The target was the PBECR4 domain-containing protein from Staphylococcaceae.

Target sequence: MNKYYIINSLNEIDLQMVVNDYLESFTKERLLIHTTYEKLKEFEIRFSKRDIHHLLGFHKVINKNNHATKTLQSILEGNLTIKEMRKHPNFGEIKNRLLNYNFLHKCFIDKKIKLCVIPKEKNKNPQKLEVVFIDHHNDIRMLLGLKMDCSKKYYVPATMYQMNDSSVYNRTKRTNITSIEWKPY

Starting minibinder: MTLEEAFRAAGISPRYVRMILDTMKRYPNSPLGKLYRAIEASGKPISFREFQARFLARLAEEA

Predicted starting complex, target first:
């Protein structure tokens, strides 16, 4: 409540507030994470303005070929609301992402994520994720996966979803996170 | 009490209050913008709890 927009139910989802909250909470600074893993003791995450589009799965419920920037601007203007998204036959595919949007805040604003997965073997990493955050949120397990940016200098959020019991990432060794720090650009 | 004062009295950080109010004002014809304008036009002081109830009622009407 005090620091960011909290979603408790589907009826409370205001997409305009979600996108503005994301821009304010995640895109203004860079994120520096330290771990106990010798080969990745420190890494940086950057959240871009457009990343929320694929993280919440908006591409699945908007007619294809719309650019992420156009969709996000329509949301910010109030011209695209959850009412319109709920009419799309694929809405059920993104419902849990929307309900668990605050998983991002649990991890990086409240700094309650204590472990990550750093996959070491390509044959046990079907999504080719470089760093994975897994934790419980609202009584389900959520996954946030990172990929290296093409610049090779920082990681970017690639995917977020409810993890099922069969996921290979359930069985991958965990690495301790020792600090989570926001730094100015 | 203004809406800004109500948010701050509820313990919402100054940074986040500014973000919310700026969103409401920037897009005055959006559903959130219309809510803001209706509250201000009434001239009545509002608590955060009252704002929250109207916010949720608006979302329910739009669903």
């Amino acid at each position: 409540m005090n620091k960011y927009y909290i979603i408790n139910s589907l009826n409370e989802i205001d997409l305009q507030m979600v996108v503005n909250d994301y821009l304010e909470s995640f895109t203004k600074e860079r994120l520096l994470i330290h771990t106990t893993y010798e080969k990745l003791k420190e890494f940086e995450i950057r959240f871009s303005k457009r990343d929320i589009h694929h993280l919440l799965g908006f591409h699945k419920v908007i007619n294809k070929n719309n650019h992420a920037t156009k969709t996000l601007q329509s949301i910010l203007e109030g011209n695209l609301t959850i009412k319109e998204m709920r009419k799309h036959p694929n809405f059920g595919e993104i419902k849990n992402r929307l309900l668990n949007y605050n998983f991002l805040h649990k991890c990086f604003i409240d700094k309650k994520i204590k472990l990550c997965v750093i996959p070491k073997e390509k044959n046990k990493n079907p999504q080719k994720l470089e760093v994975v955050f897994i934790d419980h949120h609202n009584d389900i397990r959520m996954l946030l996966g990172l990929k290296m940016d093409c610049s090779k200098k920082y990681y970017v959020p690639a995917t977020m979803y409810q993890m099922n019991d069969s996921s290979v990432y359930n069985r991958t060794k965990r690495t301790n996170i020792t600090s989570i720090e926001w730094k100015p650009y | 009490m203004t809406l800004e004062e109500a948010f701050r009295a509820a313990g919402i950080s100054p940074r986040y209050v500014r973000m919310i109010l700026d969103t409401m004002k920037r897009y005055p014809n959006s559903p959130l913008g219309k809510l803001y304008r209706a509250i201000e036009a009434s001239g009545k002081p509002i608590s955060f709890r009252e704002f929250q109830a109207r916010f949720l009622a608006r979302l329910a009407e739009e669903a």

Every structure and binding outcome here was a prediction from a modelled interface, not a measurement.

## Mutant 1: V17A+T23N+L56V

Binder Thr23, in helix 2, packed on target Gln16 and Asn20, and Leu56, in helix 4, on target Glu12; Val17 had no steady contact. The predicted verdict on these edits was strongly detrimental. No reliable complex emerged, so the cause could not be located, and the starting design remained the parent.

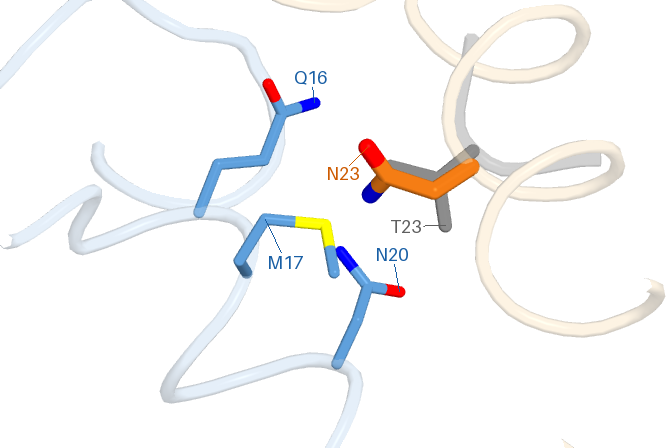
T23N near target Gln16, Met17 and Asn20, with the old side chain gray, the new one orange and target residues blue. Each close-up shows one of several predicted models, with close polar atoms joined by dashes; a bond that most other predictions lack is treated as absent in the text.

## Mutant 2: Y16F+L32I+F55M

Binder Tyr16 lay against target Lys3, Tyr4 and Tyr5 and hydrogen-bonded to the Tyr5 backbone. Leu32 touched target Gln16 and Met17, and Phe55 target Asp14 and Met17. Binding was expected to fall far below the parent's. The binder could not be placed with confidence; losing the tyrosine hydroxyl while reshaping two contacts with target Met17 may have contributed.

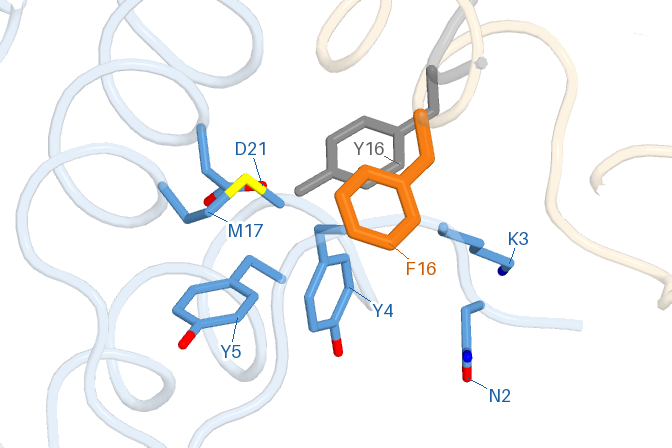
Y16F beside target Asn2 through Tyr5, Met17 and Asp21.

## Mutant 3: A10D+P31R+L56V

Binder Pro31, in helix 3, rested on target Gly78 and Leu56 on target Glu12, while Ala10 had no lasting contact. Against the parent, the edits raised predicted affinity, and all were carried forward.

Arg31 formed a salt bridge with target Asp14, as binder Arg58 lost its own. Val56 only grazed target Glu12, and Asp10 stayed free. The binder's loop at 11–13 gained contacts with target Met1 and Asn2, though Tyr16 lost its backbone hydrogen bond. The new charge pairing and loop contacts plausibly helped, but no edit was isolated.

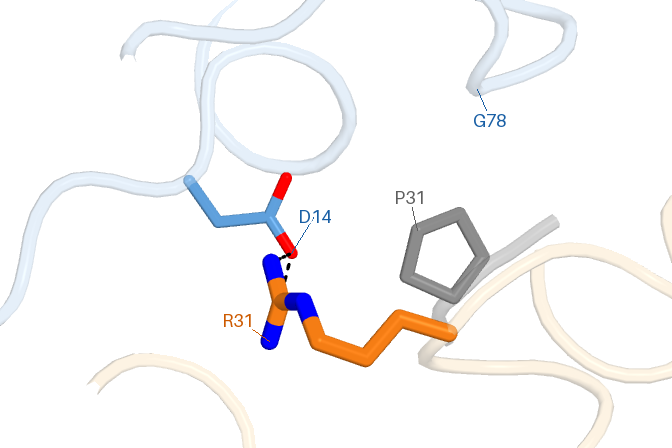
P31R with target Asp14 and Gly78.

## Mutant 4: G11W+S13Q+Y16H+F55K

Binder Gly11 and Ser13 made backbone hydrogen bonds to target Asn2. Tyr16 covered target Asn2 through Tyr5 and Met17, and Phe55 touched target Asp14 and Met17. This set was predicted to underperform the parent badly, and it gave no dependable pose. Bulk in the loop and the loss of two large aromatic rings were both possible causes.

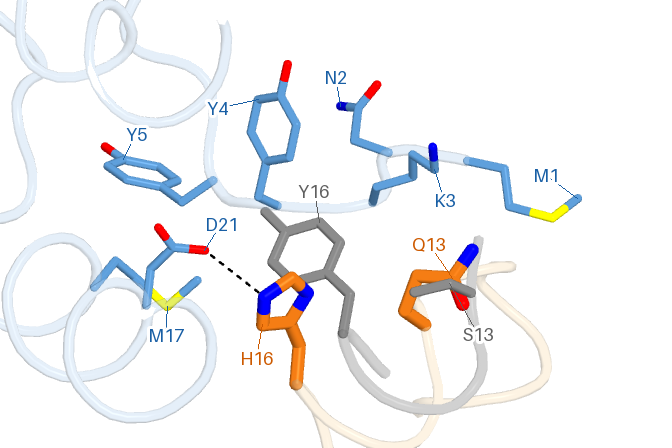
Y16H and S13Q near target Met1 through Tyr5, Met17 and Asp21.

## Mutant 5: M19R+R31V+L32I+L59Y

Binder Met19 spanned target Met17, Asn20, Asp21 and Glu24, and Arg31 paired with target Asp14. Leu32 touched target Met17, and Leu59 target Glu12 and Asp14. With these edits, the complex was predicted to be much less stable. Its geometry was uncertain, although valine necessarily gave up the salt bridge.

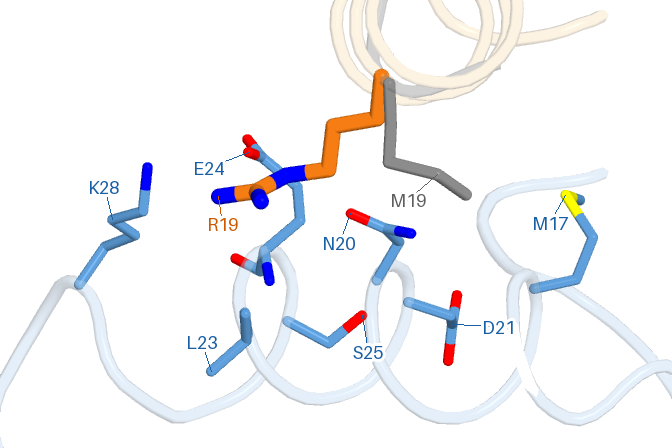
M19R laid onto the parent's pose, near target Met17, Asn20, Asp21 and Glu24.

## Mutant 6: I12L+R15K+L59M+A63L

Binder Arg15 held target Glu24 through a salt bridge and a hydrogen bond to its backbone. Ile12 touched target Asn2, Leu59 touched target Glu12 and Asp14, and Ala63 brushed target Lys83. The computed verdict was severely detrimental.

Lys15 still touched target Glu24 but made neither polar bond, and Met59 only skimmed the surface. The binder also lost Arg31's salt bridge and Phe55's contact with target Met17. Leu12 on target Asn2 and Leu63 on target Lys83 apparently could not compensate.

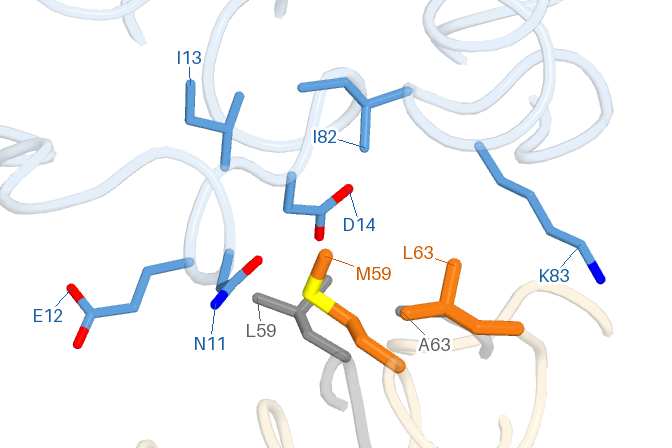
L59M and A63L near target Asn11 through Asp14, Ile82 and Lys83.

## Mutant 7: T23N

Binder Thr23 sat against target Gln16 and Asn20. With this edit alone, binding was expected to decrease sharply. No trustworthy pose was found, so contacts could not explain why this parent rejected asparagine.

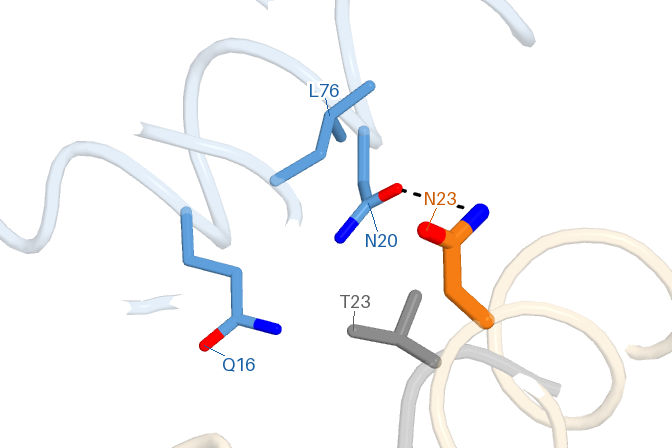
T23N with target Gln16, Asn20 and Leu76.

## Mutant 8: S13T+I20Y+Y27P+R31H

Binder Ser13 contacted target Met1 through Lys3, and Ile20 grazed target Met17. Tyr27, in a loop, lay on target Leu76 and Glu77, and Arg31 paired with target Asp14. The edits greatly lowered predicted affinity and left the binder's placement unresolved. Proline probably could not cover the tyrosine's patch, and histidine, shorter and mostly neutral, was an unlikely substitute in a salt bridge.

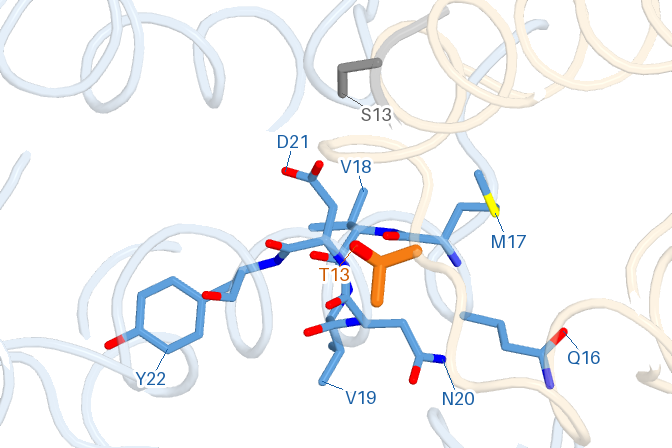
S13T laid onto the parent's pose, with target Gln16 through Tyr22.

## Mutant 9: M19N

Binder Met19 reached across target Met17, Asn20, Asp21 and Glu24. The mutant was predicted to fall far short of the parent.

Asn19 hydrogen-bonded to target Glu24 but gave up the other contacts. Binder Tyr16 recovered its bond to the target backbone and Arg15 reached target Lys28, while the loop lost contacts with target Met1 and Asn2 and gained one with Lys3. In this parent, the polar gains seemingly did not repay the lost packing.

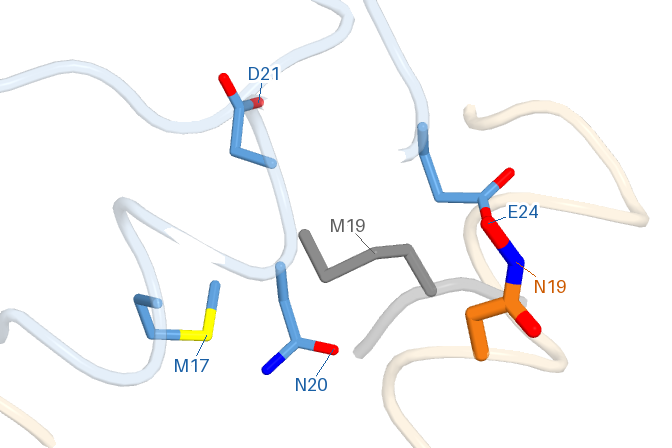
M19N with target Met17, Asn20, Asp21 and Glu24.

## Mutant 10: R8I+V17A+M19N+F55V

Binder Met19 again covered the target from Met17 to Glu24, and Phe55 touched target Asp14 and Met17. Arg8 and Val17 had no steady contacts. With these edits, the complex was predicted to be more stable, and this became the parent.

Asn19 bonded to target Glu24, Val55 touched only target Asp14, and Ile8 and Ala17 stayed off the interface. Binder Asp10 gained a hydrogen bond to target Asn2 as the loop lost its backbone bonds there. Since M19N alone had fared poorly, its partners evidently mattered, perhaps by changing how the helices settled.

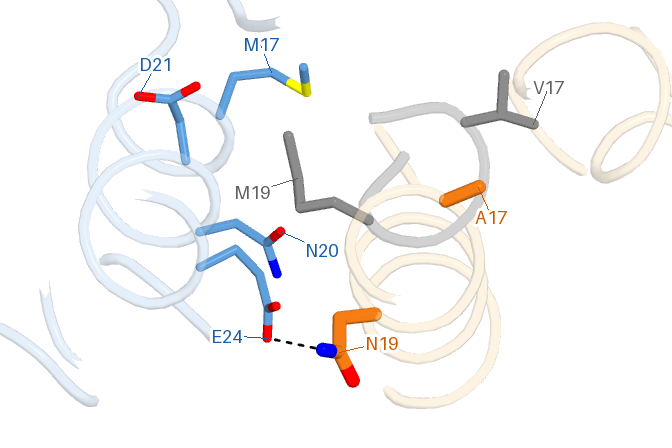
M19N and V17A near target Met17, Asn20, Asp21 and Glu24.

## Mutant 11: D10F+Y16F+S30A+R49F

Binder Asp10 hydrogen-bonded to target Asn2, Tyr16 to target Asp21 and the Tyr5 backbone, and Ser30 to target Gln16. Arg49 brushed target Asn2. The predicted verdict was heavily detrimental, with no convincing complex. Every replacement was nonpolar, so the loss of side-chain hydrogen bonds was a likely cause.

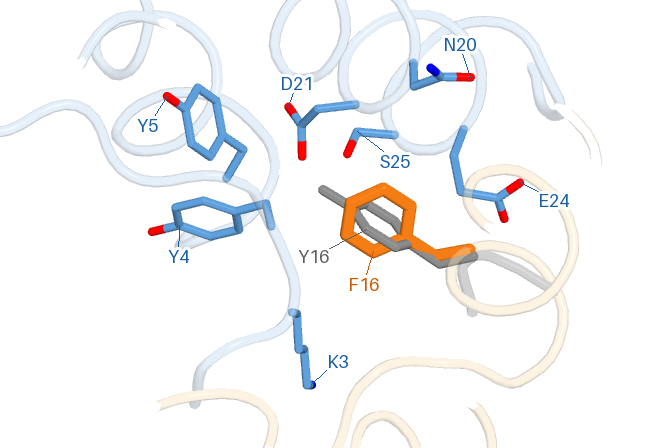
Y16F among target Lys3 through Tyr5, Asn20, Asp21, Glu24 and Ser25.

## Mutant 12: I20Q+Y27K+R49Q+F51N

Binder Ile20 and Phe51 both touched target Met17, and Ile20 also met target Asn20. Tyr27 lay on target Leu76 and Glu77 and bonded to Gln73, while Arg49 grazed target Asn2. Binding was expected to drop steeply. The pose was unreliable, but polar side chains probably made poor covers for the target's methionine and leucine.

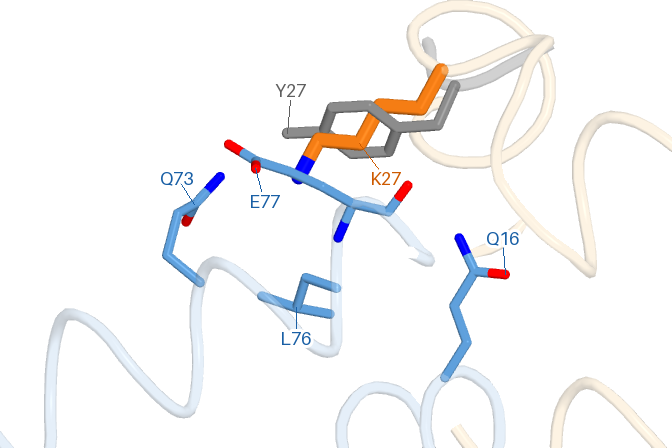
Y27K laid onto the parent's pose, with target Gln16, Gln73, Leu76 and Glu77.

## Mutant 13: I20L

Binder Ile20, in helix 2, packed against target Met17 and Asn20. Relative to the parent, the edit raised predicted affinity and was kept.

Leu20 touched the same residues. Binder Arg31 gained a salt bridge to target Asp14, and Asn19 lost its packing on target Glu24. Leucine branches farther from the backbone and favors helices more than isoleucine, which may have improved the fit.

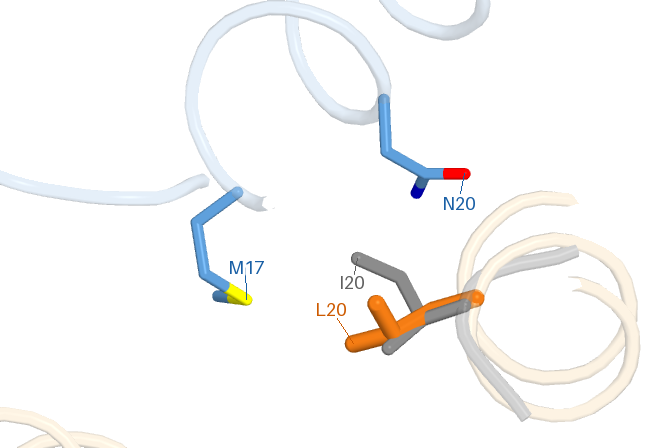
I20L against target Met17 and Asn20.

## Mutant 14: D10K+S30A+F48W

Binder Phe48, in helix 4, nestled against target Tyr4, Tyr5 and Met17. Ser30 bonded to target Gln16, and Asp10 lightly touched target Met1 and Asn2. This set was predicted to trail the parent by far, and no firm pose emerged. Tryptophan may have crowded the site, alanine lacked the hydroxyl, and lysine put positive charge near target Lys3.

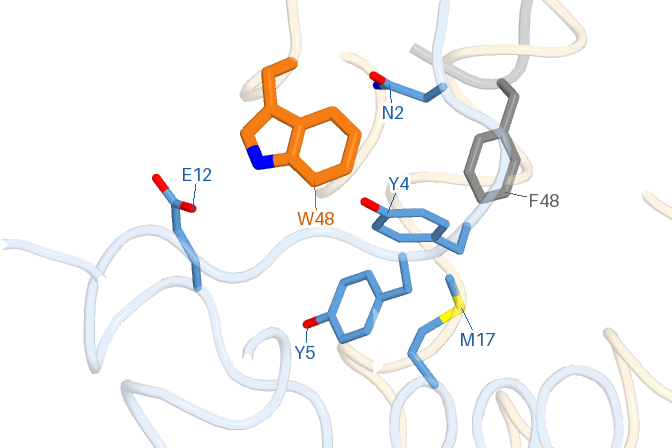
F48W laid onto the parent's pose, with target Asn2, Tyr4, Tyr5, Glu12 and Met17.

## Mutant 15: S30M+R49K+L59M

Binder Ser30 bonded to target Gln16, Arg49 skimmed target Met1 and Asn2, and Leu59 lay along target Glu12 through Asp14. Given these edits, the modelled complex was far less stable.

Met30 touched target Glu77 and Gly78 instead, Lys49 had no steady partner, and Met59 added target Asn11. Binder Asp10 gained a salt bridge to target Lys3, while Leu32 left target Asp14. Losing the serine's hydrogen bond may have hurt, but the contacts did not explain so large a decline.

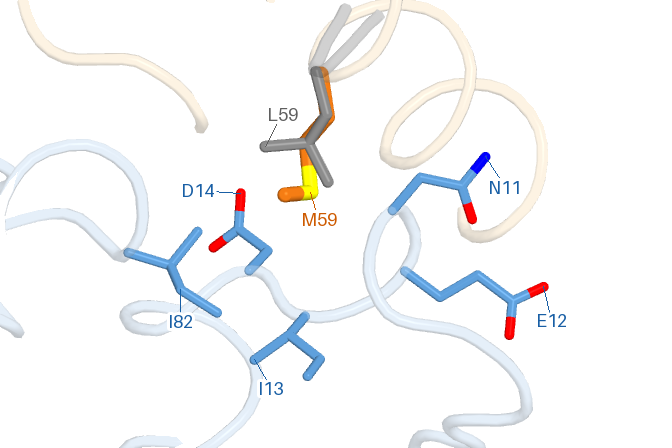
L59M beside target Asn11 through Asp14 and Ile82.

## Mutant 16: T23E+Q52F+E62D

Binder Thr23 touched target Gln16 and bonded to Asn20. Gln52 packed on target Tyr5 and bonded to the Ile6 backbone, and Glu62 grazed target Lys83. The computed verdict was strongly unfavorable.

Glu23 merely touched target Asn20, and Phe52 touched target Tyr5 and Glu12. The two lost hydrogen bonds probably outweighed new bonds from Asp62 to target Lys83 and from Asp10 to target Lys3.

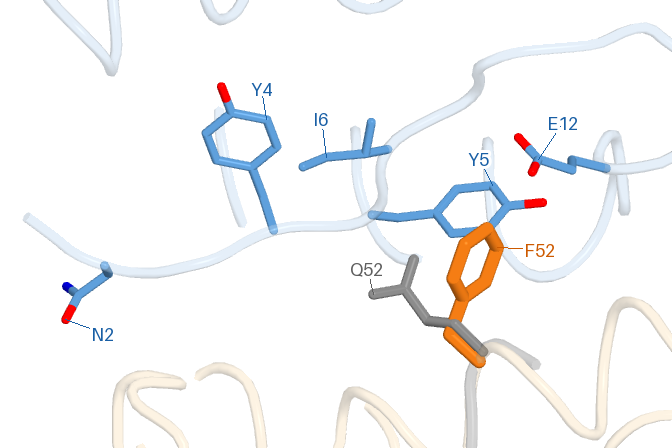
Q52F near target Asn2, Tyr4, Tyr5, Ile6 and Glu12.

## Mutant 17: T23N+R49D

Binder Thr23 contacted target Gln16 and Asn20, while Arg49 only brushed target Met1 and Asn2. Binding was expected to increase over the parent's, and both edits were carried forward.

Asn23 hydrogen-bonded to target Gln16, Asn20 and the Leu76 backbone, as suited an amide that both donates and accepts. Binder Asp49 and Asp10 each formed a salt bridge with target Lys3. T23N alone had fared badly in an earlier parent, so its value probably depended on R49D or on the intervening edits.

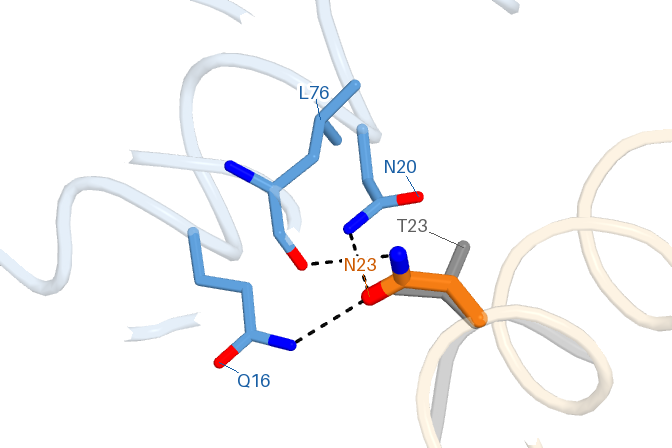
T23N among target Gln16, Asn20 and Leu76.

## Mutant 18: Y16I+F48D+Q52S

Binder Tyr16 packed on target Tyr4, Asp21 and Glu24 and bonded to Asp21 and the Tyr5 backbone. Phe48 touched target Tyr4, Tyr5 and Met17, and Gln52 touched target Tyr5 and bonded to the Ile6 backbone. The edits drastically lowered predicted affinity, leaving no credible pose. All three shortened side chains around the target's tyrosines, probably stripping away both packing and hydrogen bonds.

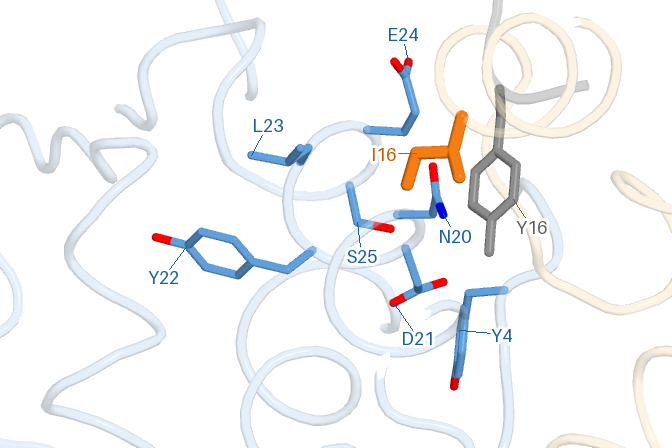
Y16I laid onto the parent's pose, with target Tyr4 and Asn20 through Ser25.

## What the predictions favored

Mutant 17 was the best overall, with a confidently modelled interface and far better predicted binding than the starting design.

Final sequence: MTLEEAFIADGISPRYARNLLDNMKRYPNSRLGKLYRAIEASGKPISFDEFQARVVARLAEEA

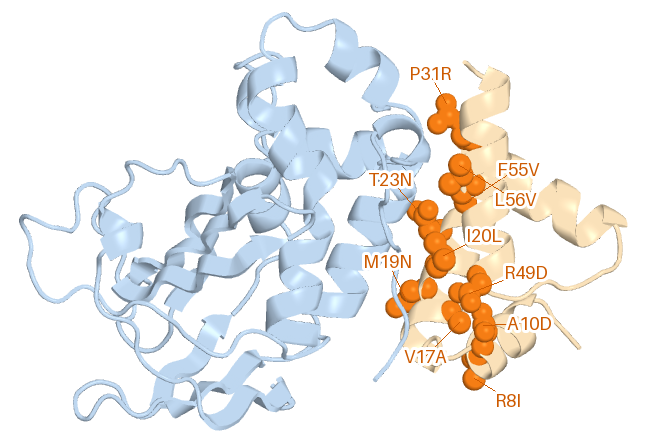
The final complex, with the target pale blue, the binder pale orange and side chains that differ from the start as orange spheres.

The predictions favored nonpolar cover for target Met17, supplied by binder Leu20, Leu32, Phe48 and Phe51. Binder Tyr16 and Tyr27 combined ring packing with hydrogen bonds, the first around target Tyr4, Tyr5 and Asp21, the second around target Gln73, Leu76 and Glu77. Binder Val55, Val56 and Leu59 lined target Glu12 through Asp14.

Around that packing, the models preferred matched polar groups: binder Asp10 and Asp49 for target Lys3, Arg15 and Asn19 for target Glu24, Asn23 and Ser30 around target Gln16, and Gln52 for the target's Ile6 backbone. Both asparagines were accepted only alongside other edits.

The predictions argued against replacing binder Tyr16, Tyr27, Ser30, Phe48 or Gln52, and against making the cover over target Met17 polar. Those warnings all came from combined edits, so each position's own contribution remained uncertain.